Design review of an antibody Fv against a Rhizobium XRE-family regulator

The target was a Rhizobium transcriptional regulator with an XRE-family helix-turn-helix domain, and the sequence used may be just one domain of the protein.

Target sequence: MSISLSNLDKSNAQPIPPVNAAAVLRTARETIGYSVDDLAVTCGLLVAEIEEVESGEDTDSAKIKRIAAALQLPLTSLGLE

Starting Fv: VH: QVQLQESGPGLVKPSETLSLTCTVSGFSLTNYYIHWVRQAPGKGLEWLGVINLKGSTSYNTPFTSRLTISVDTSKNQFSLKLSSVTAADTAVYYCARSNVDNDWHWGQGTLVTVSS VL: EIVLTQSPDFQSVTPKEKVTITCRASQSVLSFLHWYQQKPDQSPKLLIKHTSELQSGIPSRFSGSGSGTDFTLTINSLEAEDAATYYCQQDLAFPFTFGQGTKLEIK

Folding the sequences together gives this model.
């Protein structure tokens, strides 16, 4: 995600929205060119489980951590640390 | 209190379908997976596949054309069907439970012999 | 597929000695490496999960260490009841795989 911080003025600062883990994970997967099937194999989760996490239906932190590791995303970018 | 019990015929003829049932108790199926693993006599452990309570599966590649794993949540039962068996499919078959936190629990296993 | 290679395949050991069994993964499994003990005609028994987490009811003489591709199971003072076959297992990526096993016997 490339958001310019040069527009953040202290006098006009707006709260940054909470990170949506589902959207971040899906975007990261698509950016590296992984299909849902590729990710499922890489992180030892079922295809349906990847879909449930990416839709926001499943918020299990252990599944999110497995996916993040497979995508090489820091847990801080997901609000988990 | 967690129990997994494999059952089925101990003898199957070549070319027929091996069919096993795993009956589970002592835990909620939510957030758990059921695996099938086999061990040929004197050999190591071979993972066959996995299923969750919603029926979603993943199979080890050599078995994709012959293996079906299914669930009947109303009976707390998981089934394995392996078609077109040969003597190479003779093994002790285990069902095992896991979750994403690596909490593995194994059934006692059942020997299946493929012989004429 | 992630291949796990154990060493040694077999070891005959004097009671009270330290035993070290290694497991090498063909690619990183992070910390998703588990150790099992299997005695004849029994199912595998989980000793250590997640590299180093000793399971309830397992004697403290068992320990695990390592990361990534290189893992070790240690038995610090071997007892007669520890005669068994030991397996490592990874559950990071499908297919889940096991090492070929290490058989320990007591002299």
């Amino acid at each position: 995600m490339s958001i310019s911080l040069s527009n953040l003025d202290k006098s006009n600062a707006q709260p940054i929205p909470p990170v949506n883990a589902a959207a971040v994970l899906r975007t990261a997967r698509e950016t590296i060119g992984y299909s849902v099937d590729d990710l499922a194999v890489t992180c030892g989760l079922l295809v349906a489980e990847i879909e449930e996490v990416e839709s926001g239906e499943d918020t299990d932190s252990a599944k999110i951590k497995r996916i993040a590791a497979a995508l090489q995303l820091p847990l801080t970018s997901l609000g988990l640390e | 209190q967690v129990q997994l019990q494999e059952s089925g015929p101990g003898l199957v003829k070549p070319s027929e379908t091996l069919s096993l049932t795993c009956t589970v108790s002592g835990f909620s199926l939510t957030n758990y997976y059921i695996h099938w693993v086999r061990q040929a006599p004197g050999k190591g452990l071979e993972w066959l596949g996995v299923i969750n309570l919603k029926g979603s599966t993943s199979y080890n590649t050599p078995f994709t054309s012959r293996l079906t794993i299914s669930v009947d949540t109303s009976k707390n039962q998981f089934s394995l069907k392996l078609s077109s068996v040969t003597a190479a499919d003779t093994a002790v078959y285990y069902c095992a439970r896991s979750n994403v936190d690596n909490d593995w629990h194994w059934g006692q296993g059942t020997l299946v012999t493929v012989s004429s | 597929e992630i291949v796990l290679t154990q060493s040694p395949d077999f070891q005959s050991v004097t009671p009270k000695e330290k035993v070290t069994i290694t497991c090498r993964a063909s690619q990183s499994v992070l910390s998703f490496l588990h150790w099992y003990q299997q005695k004849p005609d029994q199912s595998p028994k989980l000793l250590i999960k997640h590299t180093s987490e000793l399971q309830s009811g397992i004697p403290s003489r068992f320990s695990g260490s390592g990361s990534g591709t290189d893992f070790t199971l240690t038995i610090n003072s071997l007892e007669a009841e520890d005669a068994a076959t030991y397996y490592c297992q990874q559950d990071l990526a499908f297919p889940f795989t096991f090492g070929q096993g290490t058989k320990l016997e007591i002299k």

The site comprised a loop, G44 to L46, and nearby helical residues including V41, T42, E49, E52, A62, K63 and R66. Target residues carry no prefix, while H: and L: mark the antibody's heavy and light chains, each numbered sequentially. All structures, and all verdicts on binding, were computed rather than measured. Each variant was built on the running best, called the incumbent, and compared with it.

The first variant paired H:Y33H with H:V100S. The tyrosine, in CDR-H1, had lain against L46 and hydrogen-bonded to E49, and the valine, in CDR-H3, against A62 and K63. Predicted engagement improved, and this became the incumbent. The histidine left L46 but kept the E49 bond, H:N52 also bonded to E49, and the serine added a backbone hydrogen bond to R66. The added bonds may explain the gain, though neither swap was tested alone.

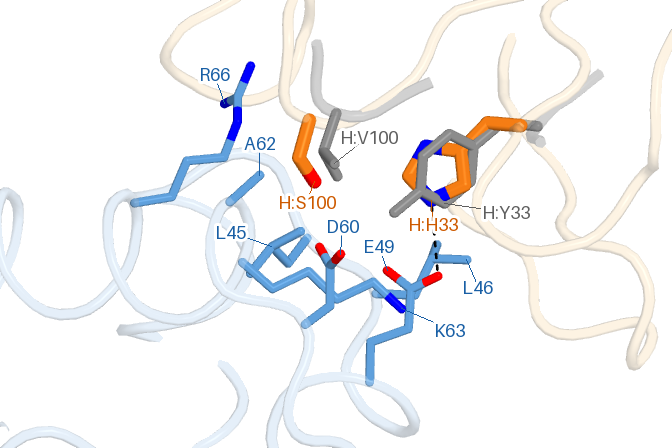
H:Y33H and H:V100S near E49, K63 and R66, with old side chains gray, new ones orange and target residues blue. Each close-up shows one of several predicted models, with close polar atoms joined by dashes; the description keeps to bonds found in a majority of the models.

The next variant combined H:H33N, H:N52D, H:N99E and L:F94L. The first two positions had bonded to E49, H:N99 had grazed R66, and L:F94 had covered V41, G44 and L45. The model estimated greatly diminished binding and gave no reliable pose. An acid beside E49 and a smaller side chain over the loop were plausible causes.

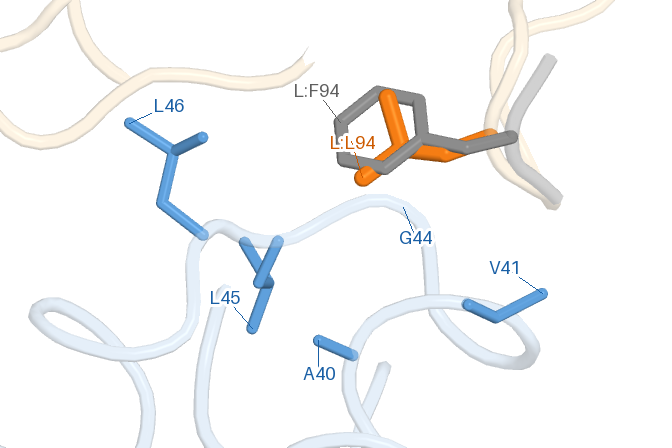
L:F94L beside V41, G44 and L45.

H:N52D was then paired with L:L92F. The asparagine had touched L46 and E49, and the leucine's backbone had bonded to G44 and R66. The modelled hold was looser than the incumbent's. The aspartate lost the E49 bond and the phenylalanine the R66 bond, losses that apparently outweighed new packing elsewhere on A69 and L46.

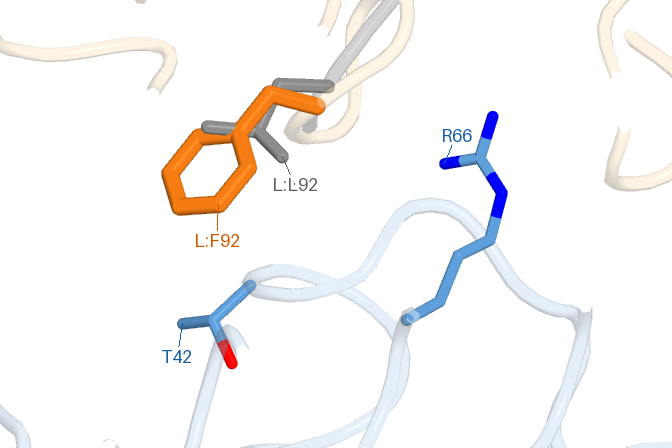
L:L92F beside T42 and R66.

H:N31H and H:N52L replaced one asparagine at the fringe of D60 and K63 and another bonded to E49. Predicted affinity went down. The histidine found no lasting contact, the leucine rested on L46 and E49 without a hydrogen bond, and H:S56 left L46. Either swap could have been responsible.

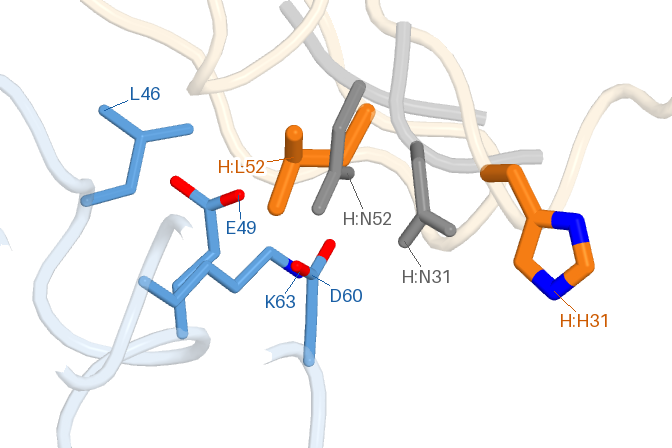
H:N52L and H:N31H with L46, E49, D60 and K63.

H:V50D and L:F96L altered a valine that skimmed L46 and a ring that lay on G44. Together they conferred weaker predicted binding, with no dependable pose. A charge near the nonpolar L46, or less cover over G44, may have been costly.

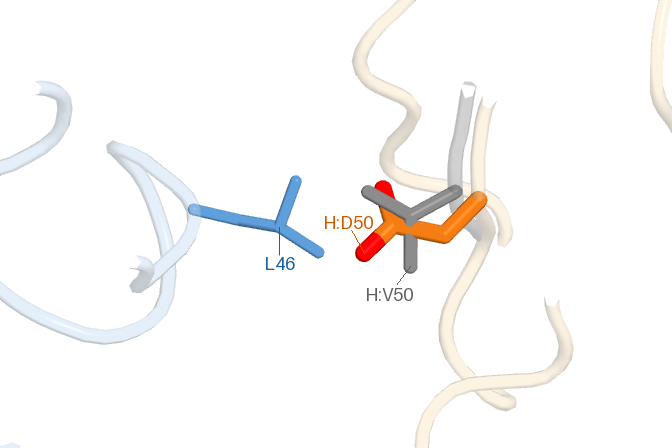
H:V50D beside L46.

H:N52R, H:S100W, L:A93L and L:F94L changed residues that met, respectively, L46 and E49, the helix bearing A62, T42, and the patch around V41. Computed engagement was sharply reduced. No credible pose emerged, so crowding by the three larger side chains was only a possibility.

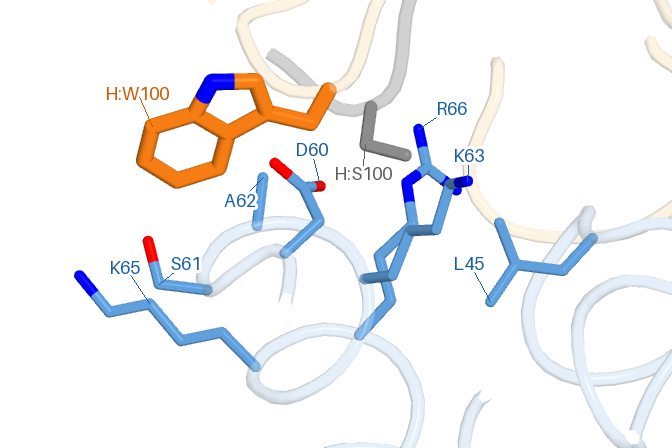
H:S100W overlaid on the incumbent's pose near A62, K63 and R66.

H:N52L returned with H:N102H, replacing the asparagine bonded to E49 and one that brushed R66. The model estimated essentially unchanged binding, and the incumbent stayed. The leucine again lay on L46 and E49, and the histidine had no stable partner. L:L92 gained contacts with T42 and C43, perhaps offsetting the lost E49 bond and the loss of L:F94's bond to V41.

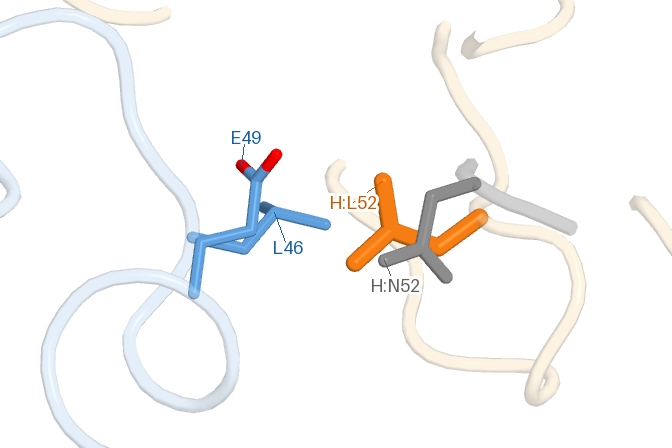
H:N52L beside L46 and E49.

H:S58E and L:L92P replaced a serine at the edge of L46 and the leucine whose backbone bonded to G44 and R66. The predicted hold was far looser, and the pose was uncertain. Proline lacks an amide hydrogen and restricts the backbone, so it could have broken the pairing with G44, although the glutamate may also have hurt.

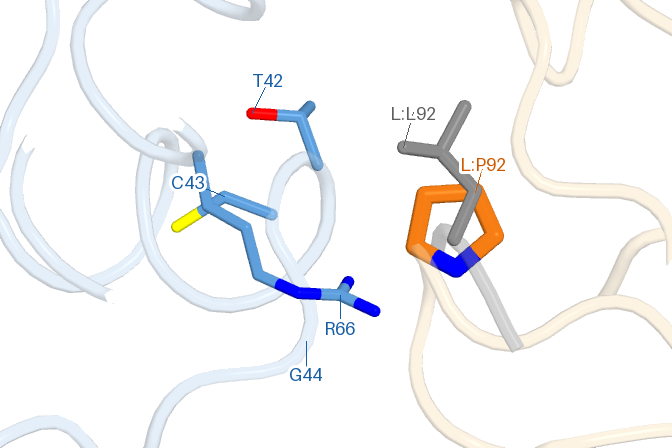
L:L92P with T42, C43, G44 and R66.

H:S100P and L:L30W changed the serine against A62 and K63 and a leucine that scarcely reached A69. Computed affinity fell. The proline kept the backbone bond to R66 but packed against L45 instead, the tryptophan made no persistent contact, and H:N52 lost its E49 bond. Leaving A62 and K63 probably contributed.

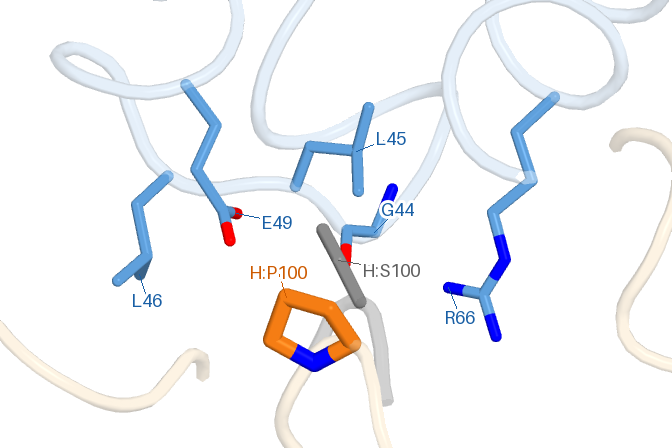
H:S100P near L45, E49 and R66, with the old binder overlaid on the new pose.

H:N52S shortened a partner of L46 and E49, while L:F96Y added a hydroxyl to the ring on G44. The pair conferred much weaker predicted binding, and the Fv could not be placed reliably. The contacts did not explain so large a loss from such modest swaps.

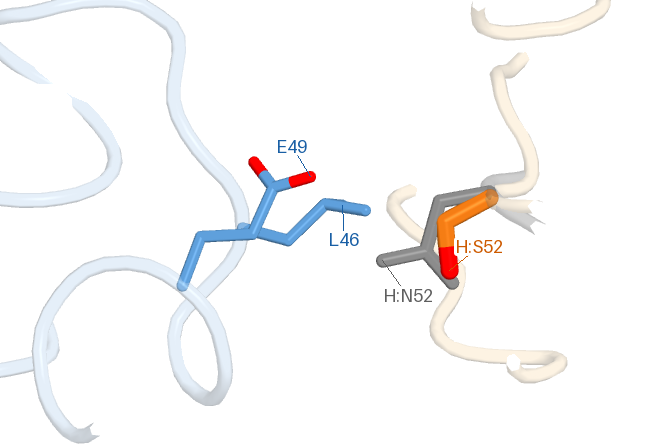
H:N52S overlaid on the incumbent's pose beside L46 and E49.

Another variant carried H:T57S, H:S100P, L:D91F and L:F94Y. The threonine had grazed L46, the serine had met A62, K63 and R66, the aspartate had formed a salt bridge with R66, and the phenylalanine had covered V41 and the loop. Modelled engagement dropped steeply, leaving no trustworthy pose. Extra bulk in CDR-L3 was one possible cause.

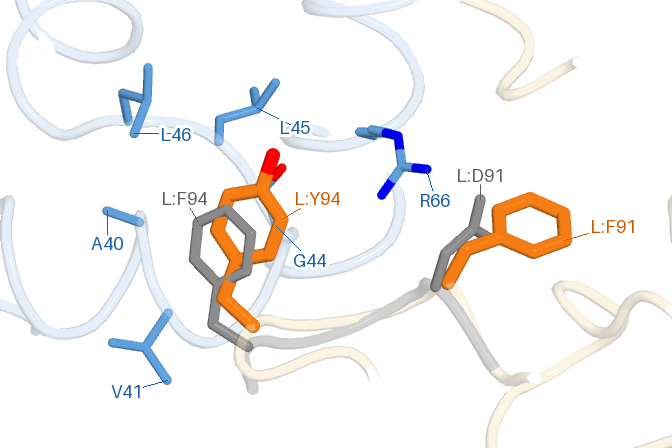
L:F94Y and L:D91F overlaid on the incumbent's pose near V41, G44 and R66.

H:S56M and L:D91W enlarged the serine against L46 and the aspartate paired with R66. The model estimated a large loss of binding and settled on no clear pose. As with phenylalanine, a ring at L:91 may have lacked room, though the methionine could share the blame.

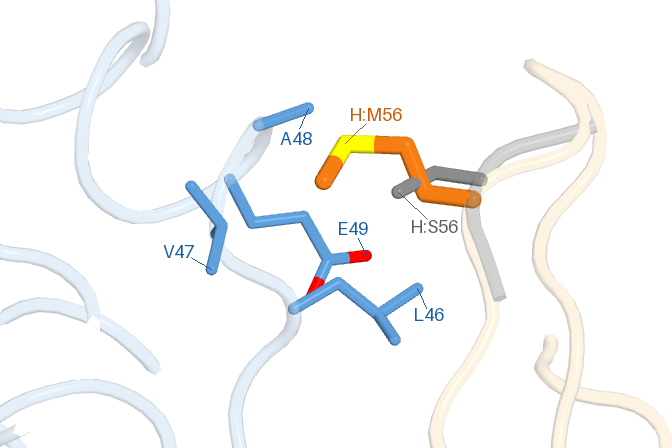
H:S56M overlaid on the incumbent's pose beside L46, A48 and E49.

H:N52V, L:F32D, L:L92N and L:F94R came together, altering a partner of E49, the ring against R66 and two residues lining the target loop. The computed hold was far looser, without a convincing pose. Removing so much nonpolar surface from the light chain was a likely contributor.

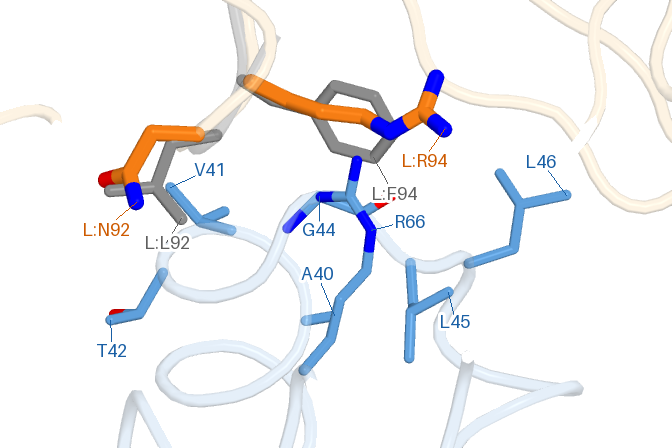
L:F94R and L:L92N overlaid on the incumbent's pose near V41, G44 and R66.

H:N52R and H:D101F replaced the asparagine on L46 and E49 and an aspartate just within reach of A62. Predicted affinity went far down, and no pose was dependable. Arginine complements E49 in charge but may have been too long for the space; its effect could not be separated from the phenylalanine's.

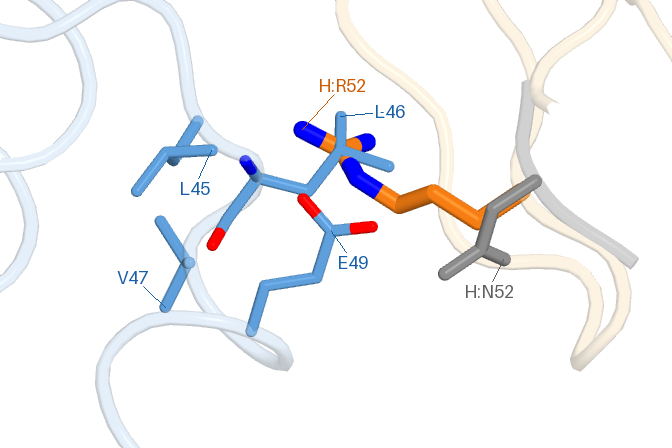
H:N52R overlaid on the incumbent's pose near L46 and E49.

H:H33D, H:S100P, H:D101N and L:L92M changed the histidine bonded to E49, two residues near A62 and the leucine paired with G44. They conferred greatly diminished binding in the model, with the pose unresolved. Repulsion between the new aspartate and E49 was plausible, perhaps compounded by the proline.

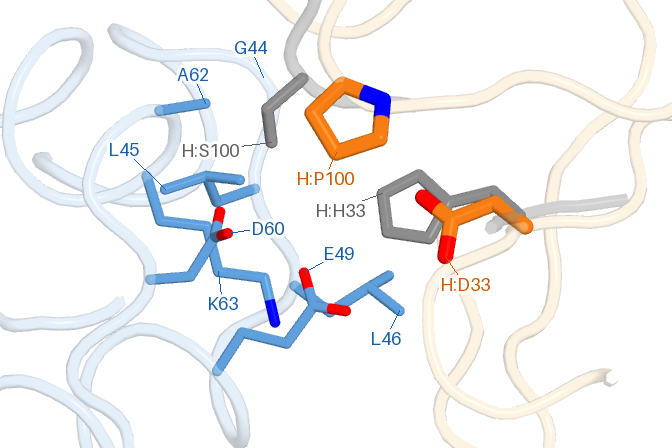
H:S100P and H:H33D overlaid on the incumbent's pose near E49, A62 and K63.

H:T57S, H:S100I, L:F32Y and L:D91G altered the threonine bordering L46 and three partners of R66, including its salt bridge. Predicted engagement improved, and all four swaps entered the incumbent. The isoleucine lay against A62, K63 and R66, though without the serine's backbone bond. The tyrosine stayed on R66, the glycine kept a backbone bond to it, and H:S57 remained peripheral. H:S56 gained a bond to the A48 backbone, while H:N52 lost its E49 bond and L:F96 left G44. A better fit around R66 may have outweighed the missing salt bridge.

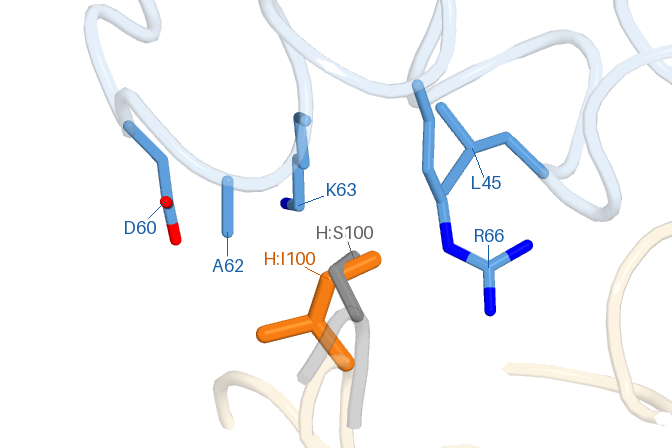
H:S100I among L45, A62, K63 and R66.

L:Q55E and L:L92M changed a CDR-L2 glutamine with no regular target contact and the leucine bonded to G44 and R66. The model estimated stronger binding, making this the incumbent. The methionine kept both backbone bonds, and the glutamate still had no stable partner. H:N31 bonded to K63, H:N52 regained its E49 bond, and H:I100 shifted its packing from R66 to L45. The benefit may have been indirect, since neither swap's own contacts explained it.

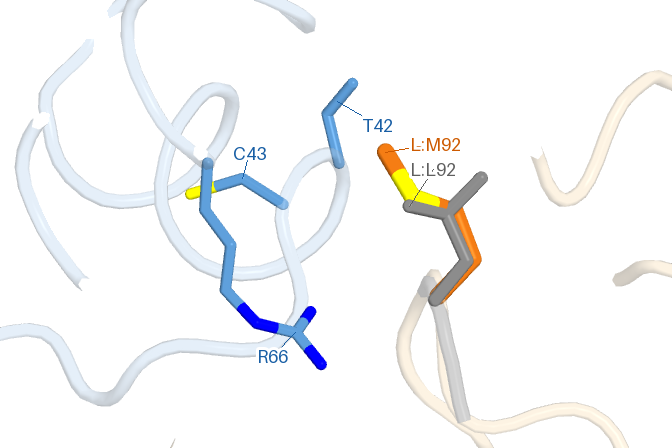
L:L92M beside T42, C43 and R66.

H:N52D and H:S57G replaced the asparagine bonded to E49 and the serine skirting L46. The predicted hold was looser than the incumbent's. The aspartate stayed on L46 but set its negative charge near E49, a likely penalty, while the glycine remained marginal. The bonds from H:N31 to K63 and from the H:I100 backbone to R66, both present in the incumbent, were lost.

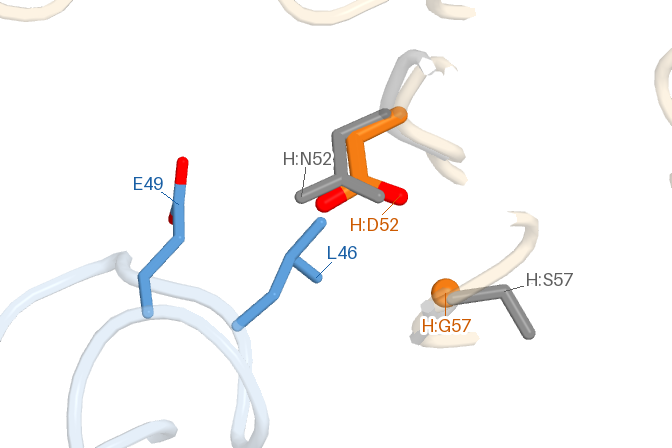
H:N52D and H:S57G beside L46 and E49.

The best design overall carried H:Y33H, H:T57S, H:V100I, L:F32Y, L:Q55E, L:D91G and L:L92M. It was predicted to bind far better than the start, and its interface was modelled with confidence.

Final Fv: VH: QVQLQESGPGLVKPSETLSLTCTVSGFSLTNYHIHWVRQAPGKGLEWLGVINLKGSSSYNTPFTSRLTISVDTSKNQFSLKLSSVTAADTAVYYCARSNIDNDWHWGQGTLVTVSS VL: EIVLTQSPDFQSVTPKEKVTITCRASQSVLSYLHWYQQKPDQSPKLLIKHTSELESGIPSRFSGSGSGTDFTLTINSLEAEDAATYYCQQGMAFPFTFGQGTKLEIK

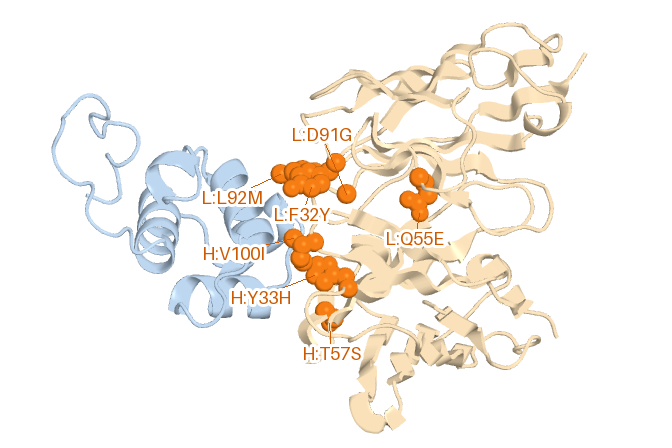
The final complex, with the target pale blue, the binder pale orange and side chains that differ from the start as orange spheres.

The predictions favored a CDR-L3 that met the target backbone to backbone, with L:M92 bonded to G44 and L:F94 to V41, while L:A93 rested on T42. Leucine or methionine suited L:92, and phenylalanine at L:94 covered the nonpolar patch at V41, G44 and L45. R66 was served by backbone hydrogen bonds and an aromatic ring at L:32, and glycine at L:91 showed the salt bridge to be dispensable in that setting. On the heavy chain, the favored arrangement put isoleucine at H:100 against L45, A62 and K63, and compact hydrogen-bonding side chains at H:33 and H:52 facing E49. Around these, H:N31 bonded to K63, H:S56 met L46 and A48, and H:K54 formed a salt bridge with E52.

The predictions disfavored variants with aspartate near L46 and E49, arginine at H:52, proline at L:92 or H:100, an aromatic ring at L:91, or a replacement for L:F94 or L:F96. Every swap was made alongside others, so each of these preferences is an inference from combinations.